Variants of an antibody Fv against a BON domain-containing protein

The target was a BON domain-containing protein: MMTHESGKDPRSASRSKDREDLAQCIEGYIERRASGRIRDLHVVCSEDKIILQGRSRTYHAKQLAQEAALDLTDGHSLLANQIVVC

The starting Fv, numbered sequentially along each chain, was: VH: EVQLVESGGGVVQPGGSLRLSCAASGFNFRHWIMHWVRQAPGKGLEWVSVITGASEEIYYADSVKGRFSISRDDSKNSLYLQMNSLRTEDTALYYCAKINPFARYDPSGRLTLSNVWGQGTTVTVSS VL: QSVLTQPPSASGTPGQRVTISCSGSSSNIGRSSVNWYQQLPGTAPKLLIYSNNVRPSGVPDRFSGSKSGTSASLAISGLQSEDEADYYCAAYEGTFILVFGGGTKLTVL

Modelled complex:
């Protein structure tokens, strides 16, 4: 493995901040779109996927959360909707 | 490849109406956040309106609120701007743009930026 | 006029470093990433910098951006004649409302 830079890669730090910002924006948007119907909502943006976690009483609210996340990510294909309907 | 092509511009009198169209190429248009941005001759860029994807949220600049209406037809990959009660200050080159407020990840895990503009269509409002 | 404030013009000679400022507020730049656009005459704006300081593929590394508080700055080092253009900063008011600076016309002497 070869590196150009000693120590930290500034692009790696910027990407970590961008992931945190995106996750927070998706959470806030889902809260608004689903009218707070996703309990314990948590969004994780990893290097290659976006994960929605929480609990919902309806499949409709779970689907709203998915559509909101897809709108903010241009339909990102690696979205995992782990919201549990119970 | 994402491409955007505007049409429907022309010359109208004050108080008139025009409907602008934006034809998009690509897939996933249903989830694209689409904007109209205009530029008066010799002036800077002015944001006009946005429509989100499946969430169907719509916002307008104060200068056009109540007169302009943004819409989309996902089956035709098309964005529209209905402009009513036109004024001379609406004279501008009108761009459609696909702009995501945040970076996103592609399947390889790289951040990508969604920021694509059309060539614009000219609207002239004059007596 | 414009929501974000930029100087209306800037100039430099080839090889110099030029900076273009962008001033906003806590409701936009203070809470949002800043993008920069380059607009050549007769063309659509081209994204030059996003997320405050990141260059898209194909943008030379002599272009750089920064943000501090409610202000942002675009720097162009090693100025070249093809850099003569209009430059706009942009940010968001909330999530979806896009606001622009008034633009800076850069002249290369």

All structures and binding outcomes here were predicted by computation, and none was measured.

The first variant, L:Val54Asn in CDR-L2, left predicted binding essentially unchanged (L: and H: mark the light and heavy chains; target residues have no prefix). Neither side chain held a steady contact with the target. Although H:Asn28 gained contacts with Gly75, the starting design remained the current lead.

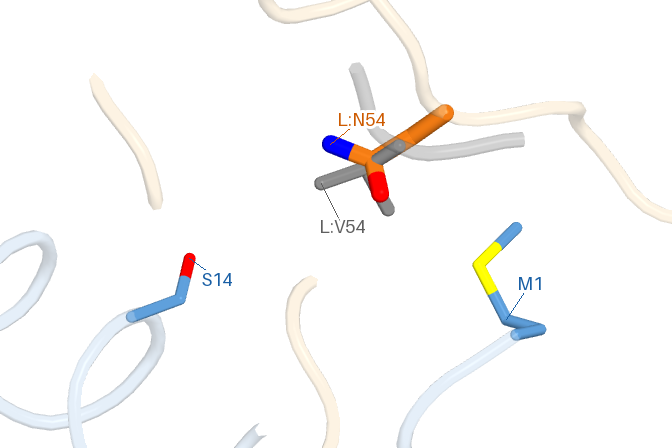
L:Val54Asn is shown with the old side chain in gray, the new one in orange, and target residues Met1 and Ser14 in blue. Each close-up shows one of several predicted models, with close polar atoms joined by dashes; the text counts only contacts that most of the models share.

H:Thr52Lys, in CDR-H2, greatly reduced predicted binding. The threonine had only grazed Tyr29 and Asp71, and with lysine the complex could not be modelled reliably. There may have been too little room for a long side chain.

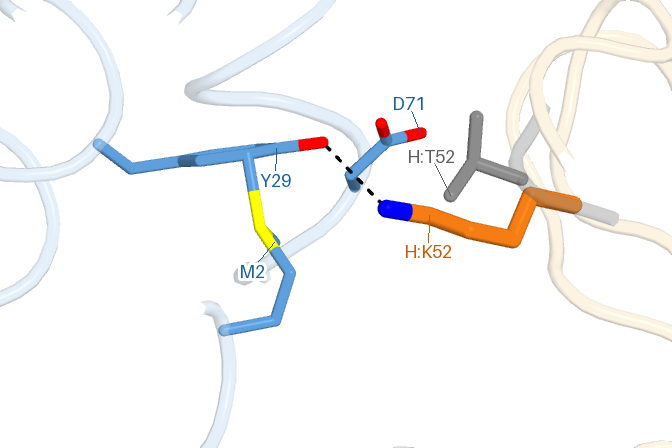
H:Thr52Lys is shown with Met2, Tyr29 and Asp71.

With H:Tyr105Arg, in CDR-H3, predicted affinity decreased sharply. The tyrosine had rested against Arg19, Glu47 and His76, whereas the variant had no dependable binding mode. Placing a positive charge near Arg19 was one possible cause.

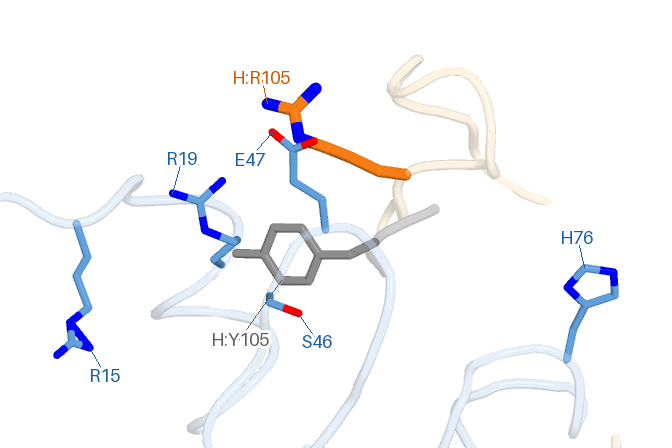
H:Tyr105Arg is shown with Arg15, Arg19, Ser46, Glu47 and His76.

H:Glu56Phe, in CDR-H2, brought a large predicted gain and became the current lead. The glutamate had no stable partner, but the phenylalanine packed against Tyr29, Arg32 and Arg33 on a target helix. An aromatic ring probably suited this patch because it could lie against both the tyrosine ring and the long arginine side chains. In CDR-H1, H:Phe27 and H:Asn28 also gained contacts with His76.

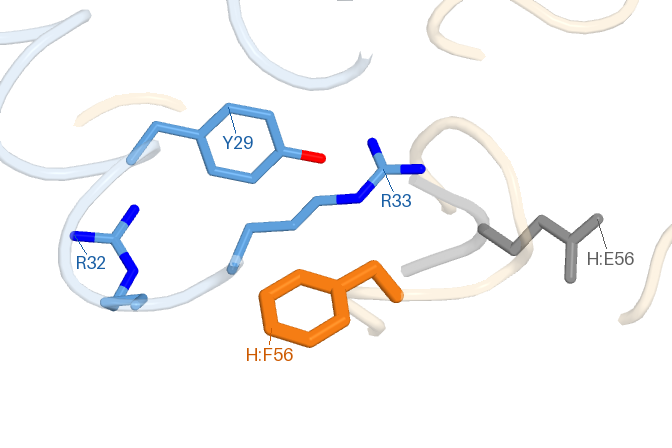
H:Glu56Phe is shown with Tyr29, Arg32 and Arg33.

Predicted binding was about the same with H:Tyr105Ile, which was not kept. In the current lead, the tyrosine touched Arg19, Cys45, Ser46 and Ile50 and hydrogen-bonded to the Ser46 backbone, while isoleucine touched only Asp48. Those tyrosine contacts therefore seemed dispensable, suggesting that the earlier loss came from introducing arginine more than from removing the ring.

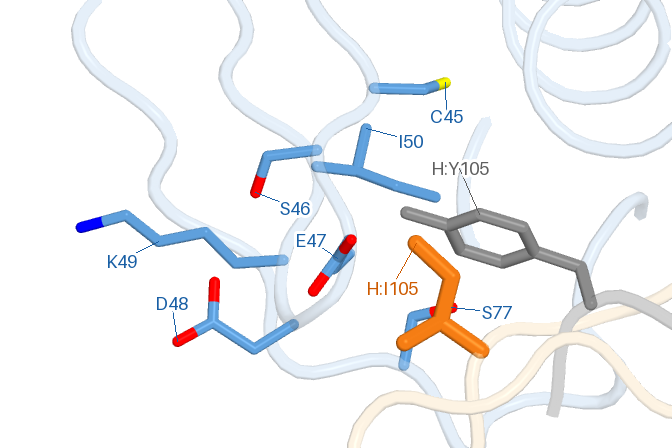
H:Tyr105Ile is shown with Cys45 through Ile50 and Ser77.

H:Phe56Asp made predicted binding much weaker. Aspartate formed a hydrogen bond to Tyr29 and a salt bridge to Arg33, but gave up the packing on both arginines and sat near the like charge of Asp71. The CDR-H1 contacts with His76 also disappeared. The new polar bonds apparently could not replace the ring's broad surface.

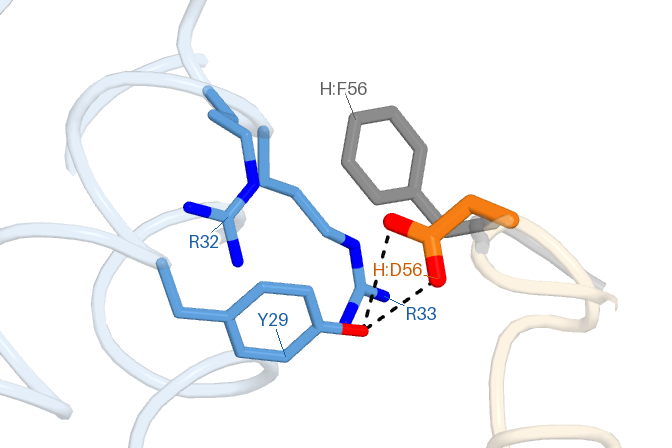
H:Phe56Asp is shown with Tyr29, Arg32 and Arg33.

H:Ile33Gly, in CDR-H1, caused a large predicted loss. The isoleucine had only brushed Asp71 and Leu72, yet without it the Fv could not be placed on the target with confidence. It may have supported the binding loops in a way that flexible glycine could not.

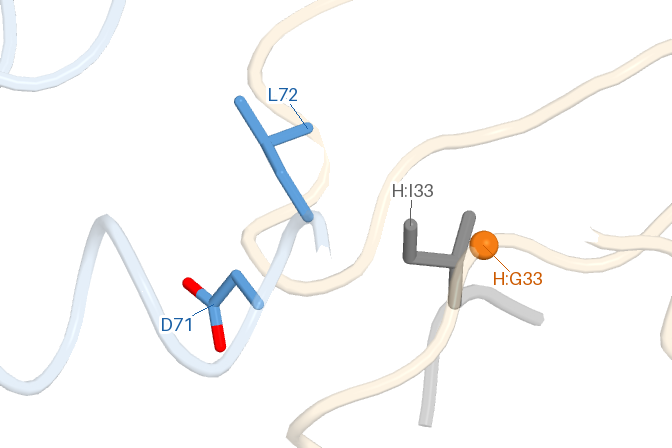
H:Ile33Gly is shown with Asp71 and Leu72.

With H:Arg104Leu, in CDR-H3, predicted affinity increased, and the edit was carried forward. The arginine had formed a salt bridge with Asp74 in the starting design but had no lasting contact in the current lead. Leucine settled against Thr73 and Asp74, although neighbouring H:Tyr105 lost some packing. A compact nonpolar side chain seemed to fit this target loop better than a long, mobile one.

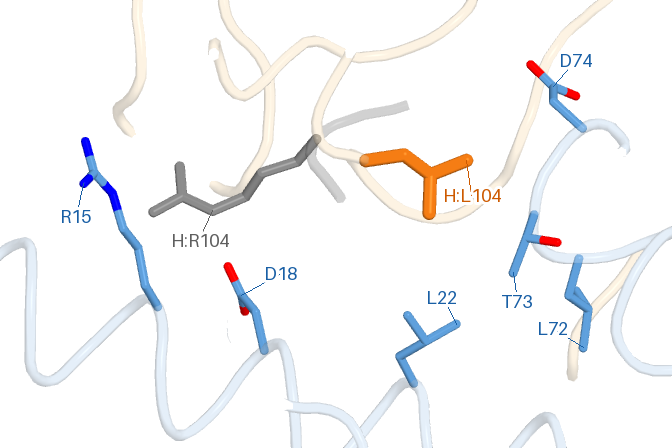
H:Arg104Leu is shown with Arg15, Asp18, Leu22, Leu72, Thr73 and Asp74.

H:Thr52Trp reduced predicted binding severely. In the current lead the threonine hydrogen-bonded to Tyr29, and tryptophan yielded no trustworthy complex. As with lysine, the likely difficulty was bulk in a confined space.

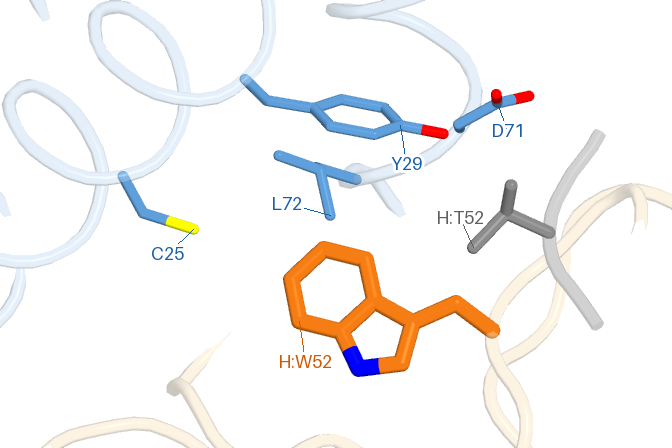
H:Thr52Trp is shown with Cys25, Tyr29, Asp71 and Leu72.

H:His31Arg, in CDR-H1, gave weaker predicted binding. Histidine had packed against Glu67, Leu70 and Gly75 and hydrogen-bonded to Asp71. Arginine kept Leu70 and formed salt bridges with Glu67 and Asp71, but the Gly75 contact was lost, as was a bond from the H:Gly53 backbone to Asp71. Even on this acidic surface, fit appeared to matter more than complementary charge.

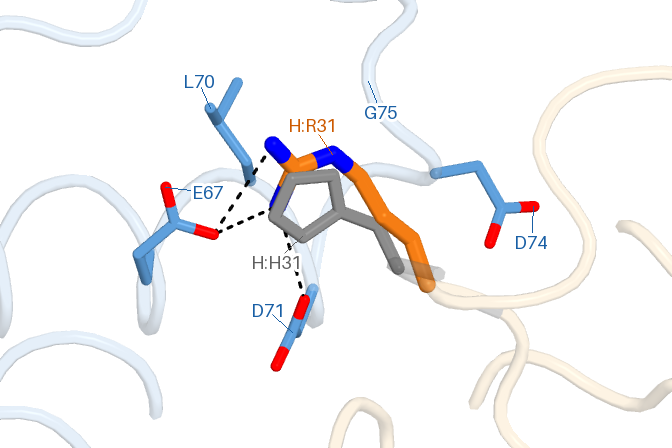
H:His31Arg is shown with Glu67, Leu70, Asp71, Asp74 and Gly75.

For H:Thr52Val, predicted affinity decreased. Valine still touched Tyr29 but could not hydrogen-bond to it, and the H:Gly53 bond to Asp71 was among the other contacts lost. Because valine is nearly the same size as threonine, the comparison suggested that the hydroxyl itself contributed.

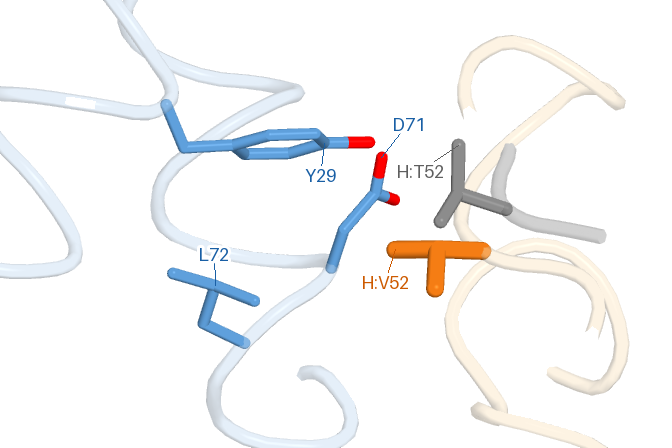
H:Thr52Val is shown with Tyr29, Asp71 and Leu72.

H:Trp32Ser, in CDR-H1, improved predicted binding and joined the current lead. Both side chains made only marginal contact with Asp74. H:His31 shifted its packing from Glu67 to Asp74, while H:Gly53 lost its bond to Asp71 and H:Glu57 its packing on Arg32. The same changes had accompanied the predicted loss with H:Thr52Val, so the contacts did not explain the gain.

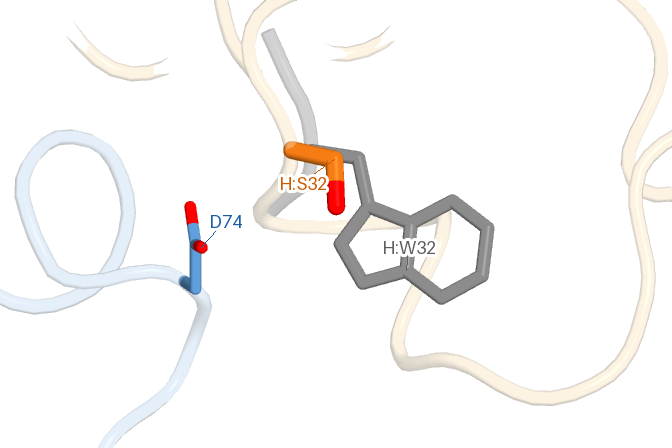
H:Trp32Ser is shown with Asp74.

H:Leu104His produced a predicted loss. Leucine's packing on Thr73 and Asp74 vanished, and histidine found no steady partner. Together with the arginine comparison, this pointed to a preference for a nonpolar side chain here.

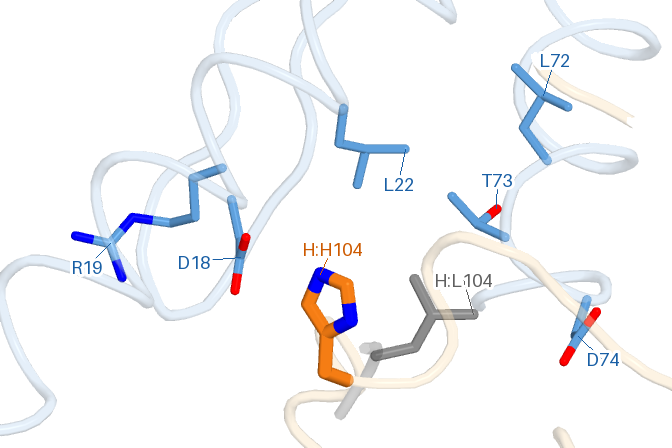
H:Leu104His is shown with Asp18, Arg19, Leu22, Leu72, Thr73 and Asp74.

L:Ser51His, in CDR-L2, made little difference to predicted affinity and was not retained. Both residues hydrogen-bonded to Asp18, and the extra packing of histidine against it brought no evident benefit.

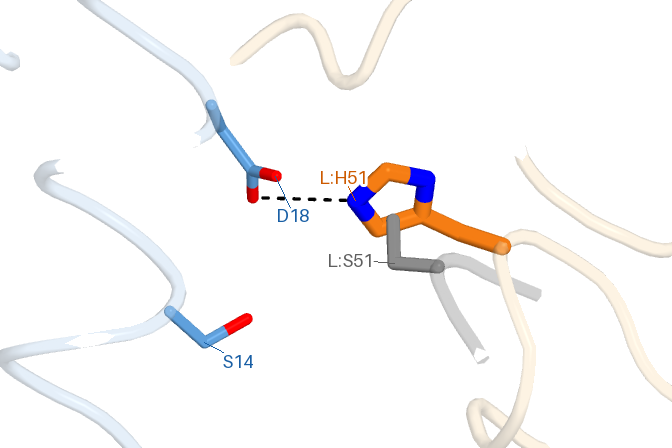
L:Ser51His is shown with Ser14 and Asp18.

With H:Ala103Trp, in CDR-H3, predicted binding was effectively unchanged, and the current lead stood. A backbone hydrogen bond to Arg19 gave way to packing on Asp18, while H:Leu104 moved from Thr73 and Asp74 to Leu22. The loop seemed to exchange one set of contacts for another of similar value.

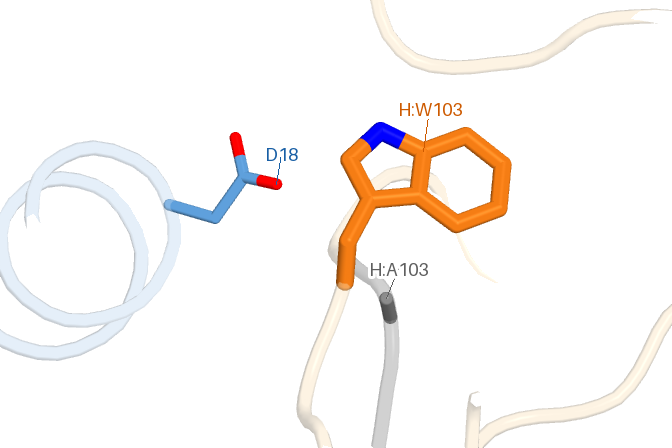
H:Ala103Trp is shown with Asp18.

H:Asn100Thr, in CDR-H3, reduced predicted binding. Asparagine had hydrogen-bonded to both the Leu72 backbone and Asp74. Threonine merely rested against Asp74, and the Fv shifted on the target. The shorter side chain probably could not reproduce the amide's bonds, and new ones from H:Ser32 and H:Gly53 did not appear to compensate.

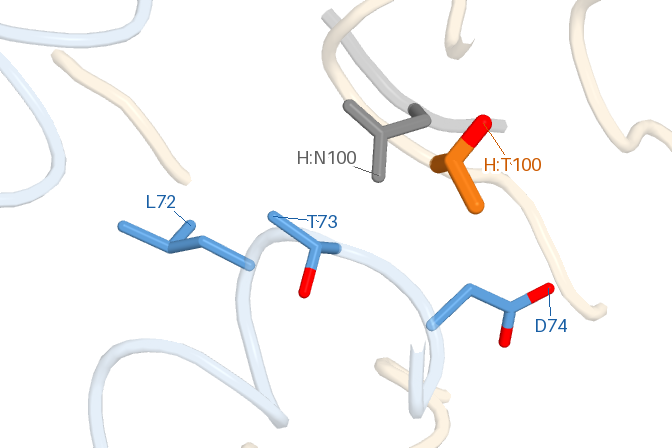
H:Asn100Thr is shown with Leu72, Thr73 and Asp74.

L:Pro56Ala, in CDR-L2, left predicted affinity much as it was and was not adopted. Neither proline nor alanine engaged the target, consistent with a position outside the interface.

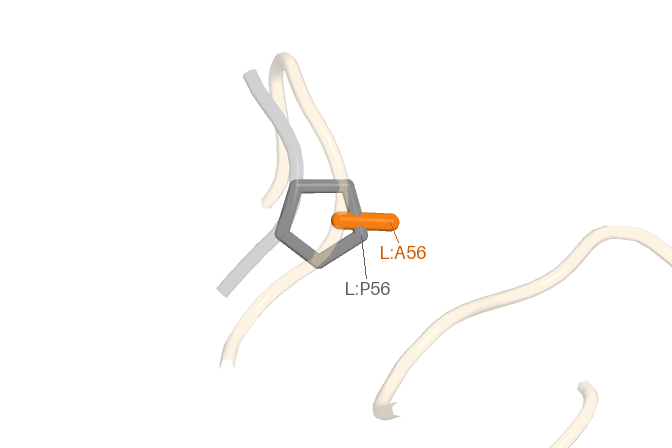
L:Pro56Ala is shown with no target residue near enough to draw.

The best design overall carried H:Trp32Ser + H:Glu56Phe + H:Arg104Leu, and its predicted binding was much stronger than that of the starting Fv. Its sequence was: VH: EVQLVESGGGVVQPGGSLRLSCAASGFNFRHSIMHWVRQAPGKGLEWVSVITGASFEIYYADSVKGRFSISRDDSKNSLYLQMNSLRTEDTALYYCAKINPFALYDPSGRLTLSNVWGQGTTVTVSS VL: QSVLTQPPSASGTPGQRVTISCSGSSSNIGRSSVNWYQQLPGTAPKLLIYSNNVRPSGVPDRFSGSKSGTSASLAISGLQSEDEADYYCAAYEGTFILVFGGGTKLTVL

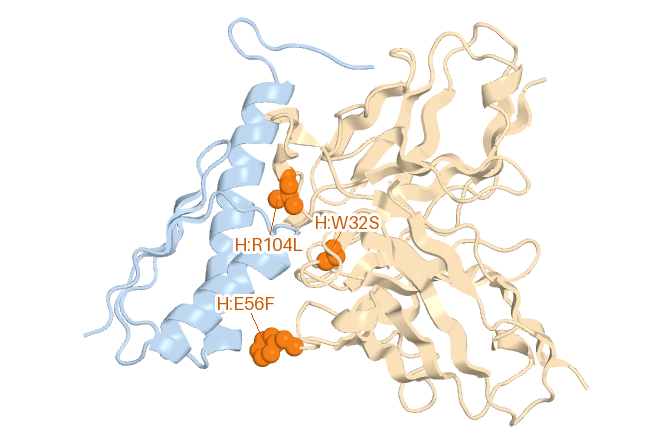
The final complex is shown with the target in pale blue, the Fv in pale orange and the edited side chains as orange spheres.

In the confidently modelled final interface, the heavy chain made most of the contacts. At the helix bearing Tyr29, Arg32 and Arg33, the predictions favored an aromatic ring at H:56 and a small hydroxyl-bearing residue at H:52. Along the stretch from Leu70 to Gly75, they favored histidine at H:31, the hydrogen-bonding amide of asparagine at H:100 and nonpolar leucine at H:104. Nearby, serine was preferred to tryptophan at H:32, and isoleucine to glycine at H:33. Salt bridges from H:Arg30 to Glu67, H:Glu57 to Arg32 and H:Lys98 to Asp74 also lined the interface, as did the rings of H:Phe102 and L:Phe96, although no variant tested these positions.

The predictions disfavored bulk at H:52, acidic residues at H:56, and arginine at H:31, H:104 or H:105. Despite the many charges on this target, they favored close packing and well-placed hydrogen bonds over additional salt bridges.